The starting design was a 123-residue nanobody modelled against the PpiC domain of the chaperone SurA from Pseudoalteromonas atlantica. Its first two binding loops, CDR1 and CDR2, lay against a target helix, while CDR3 paired with a neighbouring strand through backbone hydrogen bonds.

Target sequence: QAEYHLGHILIGFPPEPTDEDVSKAKDTAEKVLELLNNGSEFAKIATASSSGSKALEGGDLGWMNINSMPTLFAEAVQGTSKDDLIGPIRSGAGFHVLKIID

Starting nanobody: QVQLVESGGGLVQPGGSLRLSCAASGFTFSDYYMTWVRQAPGKGPEWIATISSSGLTYYDDSTKGRFTISRDNAKNTLYLQMTSLKPEDTALYYCAKQRYYIMRGGRGRYEYRGPGTQVTVSS

A model of the two together, with the target as the first chain:
Amino acid sequence: QAEYHLGHILIGFPPEPTDEDVSKAKDTAEKVLELLNNGSEFAKIATASSSGSKALEGGDLGWMNINSMPTLFAEAVQGTSKDDLIGPIRSGAGFHVLKIID
Amino acid sequence: QVQLVESGGGLVQPGGSLRLSCAASGFTFSDYYMTWVRQAPGKGPEWIATISSSGLTYYDDSTKGRFTISRDNAKNTLYLQMTSLKPEDTALYYCAKQRYYIMRGGRGRYEYRGPGTQVTVSS
């Protein structure tokens, strides 16, 4: 029954994306990860780049129980530690980048 | 079926160089992040470096500047070029495939790891 404080960035693509749409989104998500890994502030990158619902709140999803988060995120966060960055994780909406805030 | 086979290890003197290879089969190599991890006897796994599907590289601080990760997607092969080797680099070196990056090479979800190749740095 682990809980995680998650930061979230979504680099979205349109419904029924073309291969090019997917490739562009993946490349952007990888650039986001590089910026974050080099010390850029997660909340600022989320506000600037995320299509996610919490973008204007710095990507802050709050505390989430492992059993209540989407299965894709639950699988990715297990075994991670505070401050880890995870991604890009593909969904039907785009590529996701997560941060383990706590 | 997924296979990763490491090679290129051996005995070298301090200051020496080795190039490790990891031959991959059973999956679309170019779609995955690839990682080198090492483990010395009696110690836990230590992340060394990861390379993205598009070629972006990430390194642990202890080996940055001495080790270079690279990939050849046409040959389905991952490489680790090691220089300025030190006795503390002695370990069993594994390659691993992952669907995505996890910072600091945390003990995240490697979908598969190979059996490893031994590197021994000793006079």

All structures, gains, losses and neutral effects described here were computational estimates, not measurements.

The first variant put phenylalanine in place of Tyr100 and tryptophan in place of Tyr101. Tyr100 had covered target Ala76 and Ile86 through Ile89, while Tyr101 met target Leu33, Asn37 and Gly87. Together the mutations yielded a looser predicted binder. No reliable pose emerged to explain why.

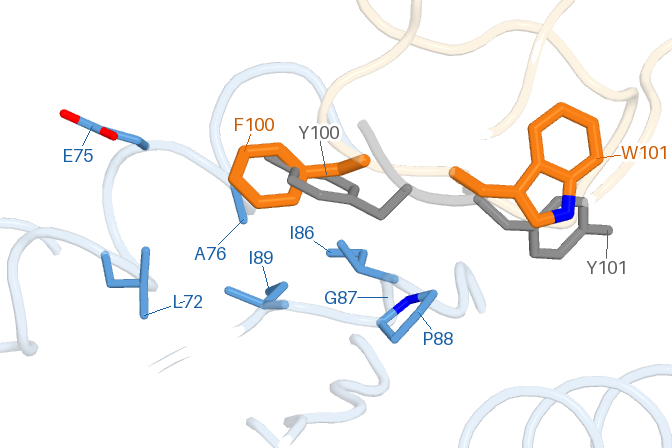
Phenylalanine in place of Tyr100 and tryptophan in place of Tyr101 near target Ala76 and Ile86 through Ile89, with old side chains gray, new ones orange and target residues blue. The close-ups each come from a single predicted structure, whose polar contacts are dashed; the description keeps to bonds found in a majority of the models.

The next variant had phenylalanine in place of both Tyr33 and Leu56. Tyr33 had hydrogen-bonded to target Glu30 and touched Pro88; Leu56 lay against target Glu30 and Glu34. The change seemed to help predicted binding greatly, and both mutations were kept. Phe33 gave up the hydrogen bond but reached target Leu33, and Phe56 added target Lys31. Broader nonpolar packing probably contributed, though neither mutation could be credited alone.

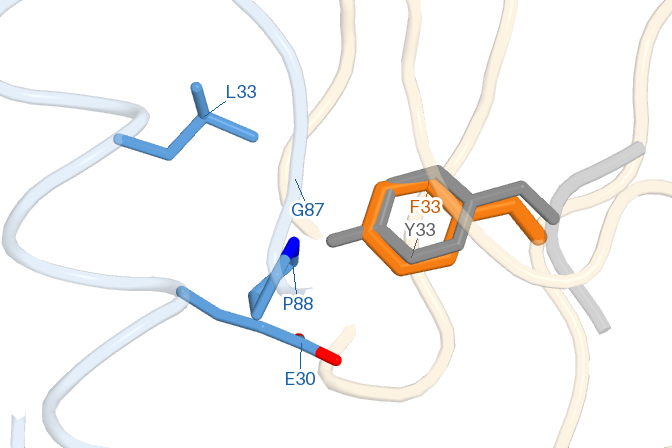
Phenylalanine in place of Tyr33, near target Glu30, Leu33 and Pro88.

Asparagine in place of Phe33 removed the ring resting on target Glu30, Leu33 and Pro88. This variant showed sharply reduced predicted binding. It could not be placed with confidence, but a small polar amide plausibly suited this patch poorly.

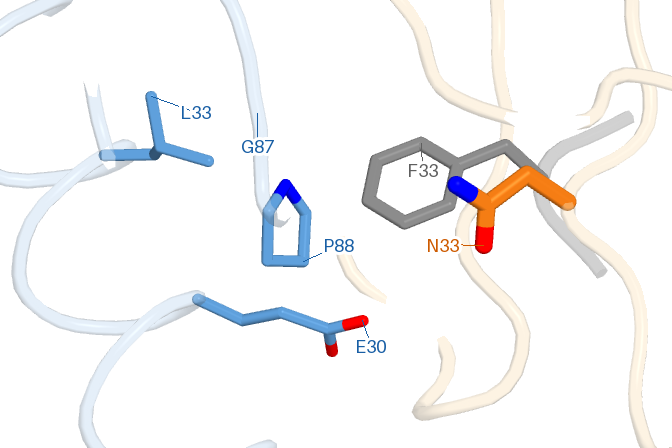
Asparagine in place of Phe33, near target Glu30, Leu33 and Pro88.

Tyrosine in place of Phe33, on that same patch, came with phenylalanine in place of Tyr58, which touched target Leu33 and Asn37. The best design so far remained the better predicted binder. Tyr33 regained its bond to target Glu30 but lost Leu33, whereas Phe58 kept both contacts. This hinted at a packing cost at position 33 without isolating it.

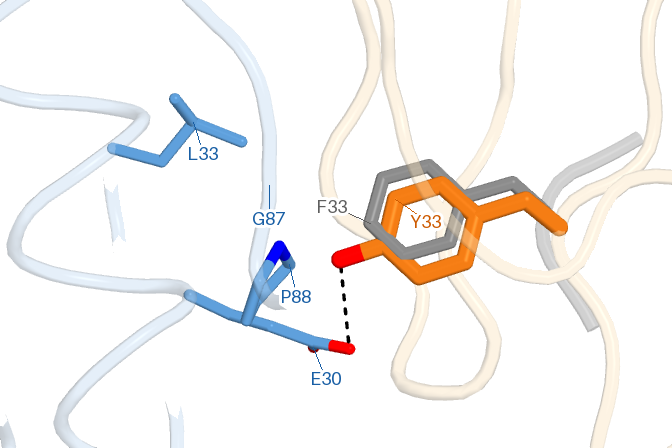
Tyrosine in place of Phe33, near target Glu30, Leu33 and Pro88.

Serine in place of Phe56 was paired with glutamate in place of Arg109. The ring had covered target Glu30, Lys31 and Glu34, and the arginine had bonded to the target backbone at Glu75, Ala76 and Gln78. Predicted binding dropped steeply. No dependable pose resulted, but lost packing and a negative charge facing backbone carbonyls were both plausible causes.

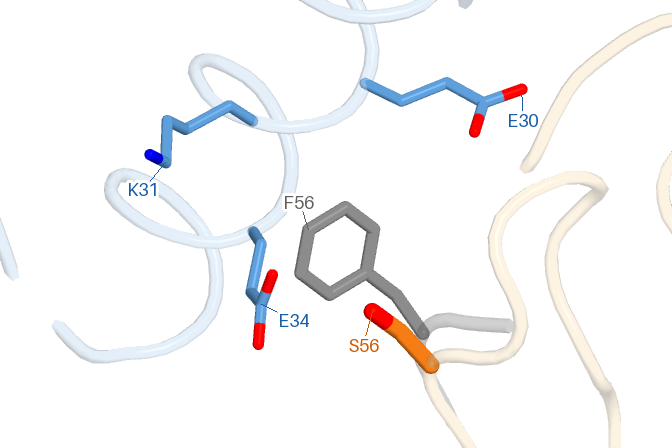
Serine in place of Phe56, near target Glu30, Lys31 and Glu34.

Threonine in place of Ser53 added a methyl group to a residue hydrogen-bonded to target Glu30. The prediction was enhanced binding, and the mutation was carried forward. Thr53 bonded to both Lys26 and Glu30 of the target, perhaps because branching steadied its hydroxyl.

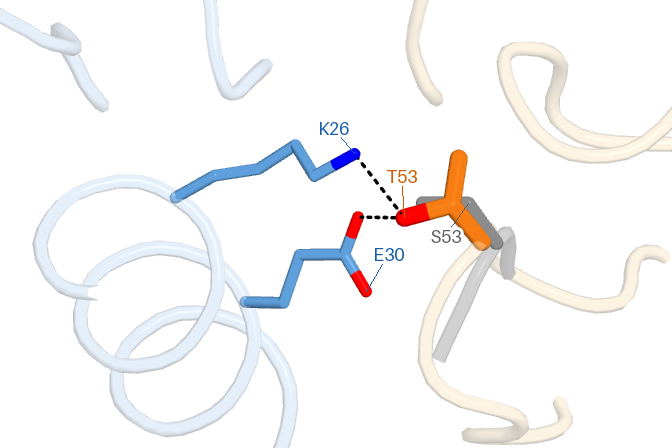
Threonine in place of Ser53, near target Lys26 and Glu30.

Threonine in place of Tyr58 shortened the side chain lying on target Leu33 and Asn37. It yielded a looser predicted binder than the best design so far. Thr58 reached only Asn37, and binder Phe56 traded target Lys31 for Leu33, apparently an incomplete substitute for the missing ring.

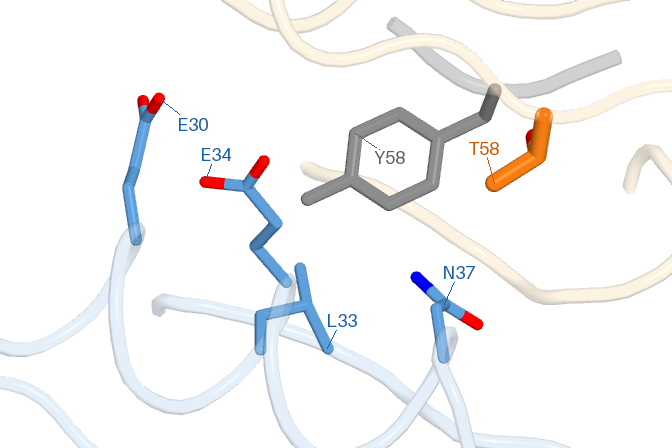
Threonine in place of Tyr58, near target Leu33 and Asn37.

Serine in place of Tyr58 put a still smaller residue over the same target pair. This change seemed to hurt predicted binding badly. Ser58 hydrogen-bonded to target Asn37, but one polar contact probably could not repay the lost aromatic surface.

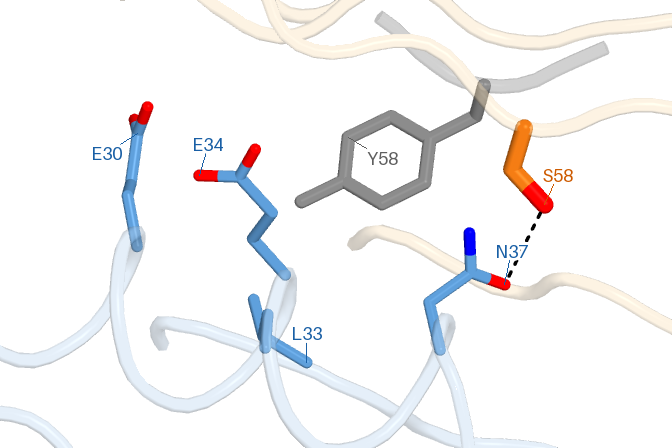
Serine in place of Tyr58, near target Leu33 and Asn37.

In CDR3, threonine was tried in place of Met103, which touched target Asp84 and Leu85 and paired with the latter's backbone. The variant showed greatly improved predicted binding and became the best design so far. Thr103 kept the pairing and added a side-chain hydrogen bond to that backbone, while binder Arg107 formed a salt bridge with target Asp84. Threonine's hydroxyl and its preference for extended conformations likely suited the strand edge.

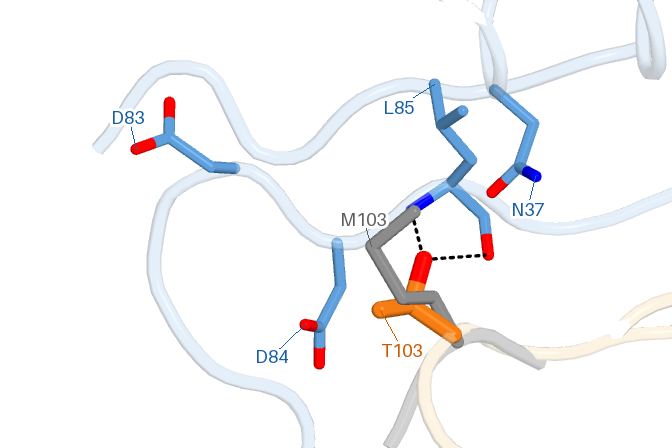
Threonine in place of Met103, near target Asp84 and Leu85.

Tyrosine in place of Thr103 then replaced the side chain bonded to target Leu85. The best design so far was predicted to remain much the better binder. Tyr103 kept the backbone pairing but lost the extra bond, presumably because its hydroxyl sat too far out. The binder's Arg107 salt bridge also disappeared.

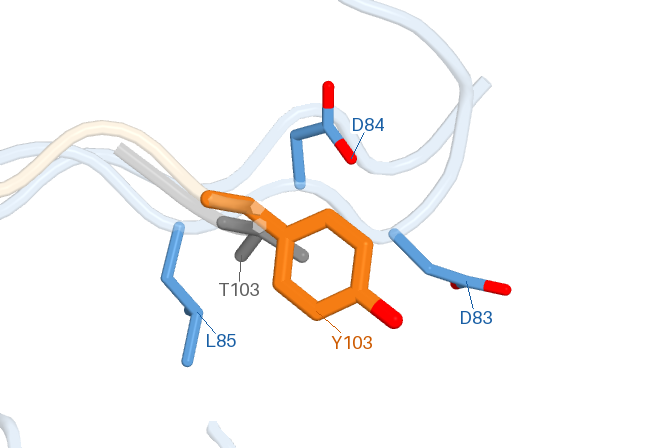
Tyrosine in place of Thr103, near target Asp84 and Leu85.

Another variant combined threonine in place of Phe33, then resting on target Glu30 and Pro88, with leucine in place of Arg99, which only grazed that proline. Predicted binding fell. Thr33 made no lasting contact and Leu99 stayed peripheral, so the missing ring was the likelier, though unproven, cause.

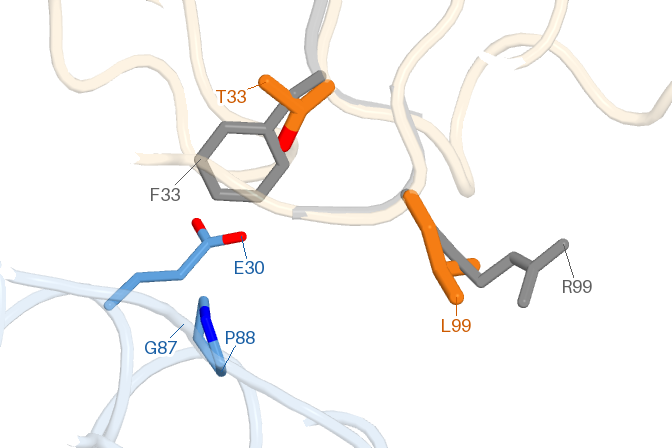
Threonine in place of Phe33 and leucine in place of Arg99, near target Glu30 and Pro88.

Phenylalanine in place of Tyr101 removed the hydroxyl from a residue that touched target Leu33 and paired with the backbone of target Gly87. The prediction was reduced binding. Both contacts survived, and although the binder's Arg107 salt bridge was lost, nothing at the mutated position explained the decline.

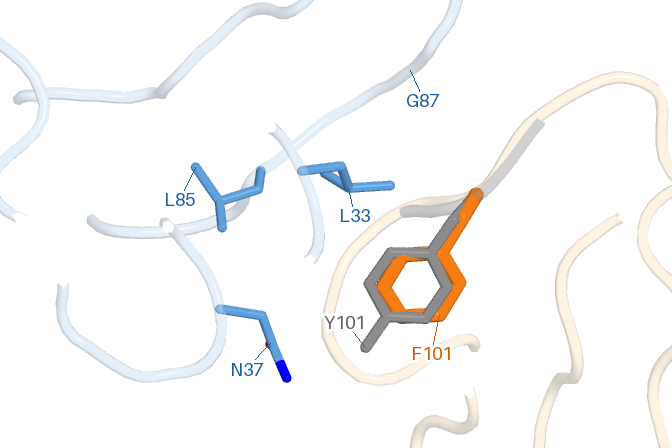
Phenylalanine in place of Tyr101, near target Leu33, Asn37 and Gly87.

Glutamate in place of Phe56, which covered target Glu30, Lys31 and Glu34, accompanied tyrosine in place of Arg107, the partner of target Asp84. The pair yielded a far looser predicted binder. Tyr107 still hydrogen-bonded to that aspartate, but Glu56 touched only target Glu34. Lost packing and repulsion from the acidic helix probably contributed.

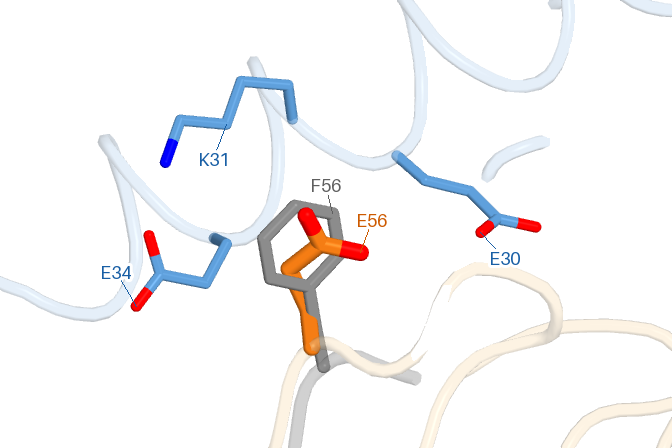
Glutamate in place of Phe56, near target Glu30, Lys31 and Glu34.

Lysine in place of Arg109 altered the group bonded to the target backbone at Glu75, Ala76 and Gln78. The change seemed to do essentially nothing to predicted binding, and arginine stayed. Lys109 reached the same partners, suggesting that either long, positive donor could serve.

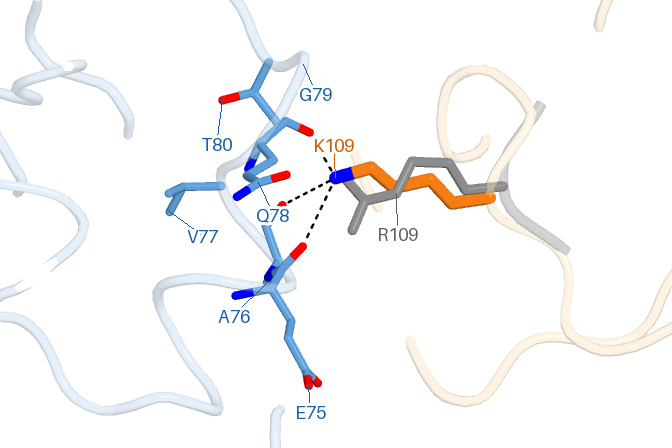
Lysine in place of Arg109, near target Glu75, Ala76 and Gln78.

Leucine was put in place of both Tyr100, which lay on target Ala76, Ile86, Gly87 and Ile89, and Thr103, which met target Asp84 and Leu85. The variant showed greatly reduced predicted binding. Leu100 merely brushed target Gly87 and Pro88, and Leu103 kept only its backbone pairing. Hydrophobicity alone apparently could not replace the combination of ring and hydroxyl.

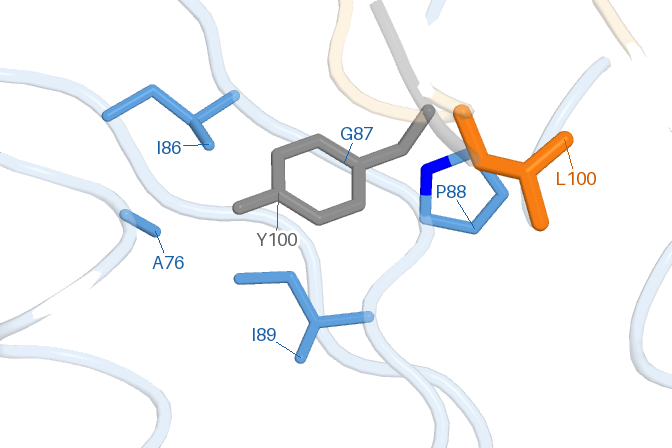
Leucine in place of Tyr100, near target Ala76 and Ile86 through Ile89.

Leucine in place of Arg107 removed the charge paired with target Asp84. The variant was predicted to roughly match the best design so far, which was retained. Leu107 found no stable partner, implying that the salt bridge added little, as is common for charge pairs competing with water.

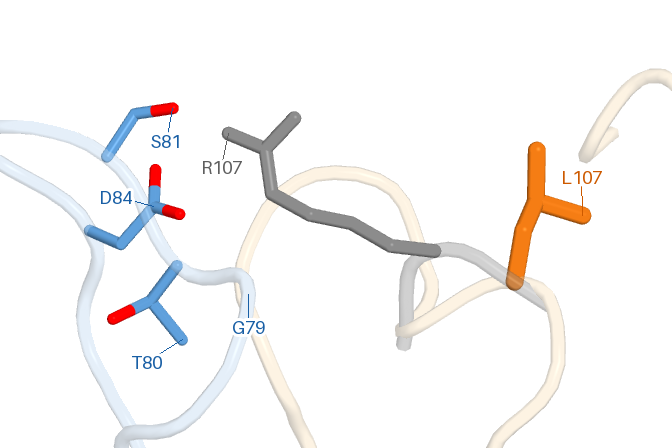
Leucine in place of Arg107, near target Ser81 and Asp84.

Tyrosine was introduced in place of both Phe33, which touched target Glu30 and Pro88, and Ser52, which hydrogen-bonded to that glutamate. Predicted binding dropped sharply. Tyr33 bonded to target Glu30, while Tyr52 bonded to target Asn37 and lay on Glu30 and Leu33. Binder Tyr58 lost its contact with that leucine, suggesting crowding, though the two mutations were not separated.

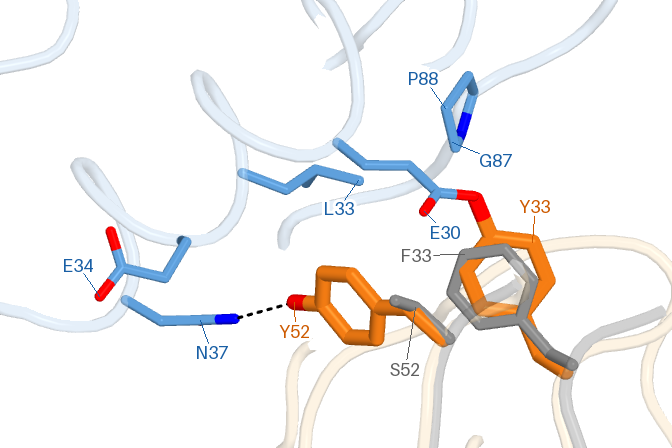
Tyrosine in place of both Phe33 and Ser52, near target Glu30, Leu33, Asn37 and Pro88.

The best design overall carried phenylalanine in place of Tyr33 and Leu56, and threonine in place of Ser53 and Met103. It had a confidently modelled interface and was predicted to bind far better than the start.

Final nanobody: QVQLVESGGGLVQPGGSLRLSCAASGFTFSDYFMTWVRQAPGKGPEWIATISTSGFTYYDDSTKGRFTISRDNAKNTLYLQMTSLKPEDTALYYCAKQRYYITRGGRGRYEYRGPGTQVTVSS

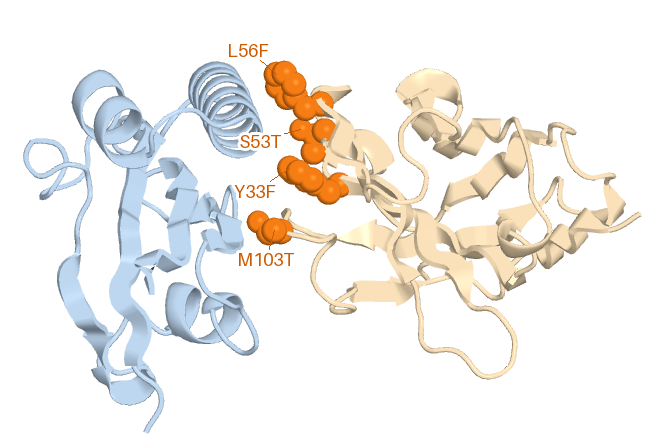
The final complex, with the target pale blue, the binder pale orange and side chains differing from the start as orange spheres.

Along the target helix, the predictions favored aromatic packing from binder Phe33, Phe56 and Tyr58, with small hydroxyl residues at 52 to 54, preferably threonine at 53, bonding to target Glu30. Along the strand, they favored binder Tyr100 and Tyr101, backbone pairing with target Leu85 and Gly87, and threonine at 103. Binder position 109 accepted arginine or lysine, and the salt bridge from 107 appeared dispensable. Variants that shrank the rings, introduced glutamate at 56 or 109, or added bulk at 52 or 103 were disfavored, although several of these mutations were tested only in pairs.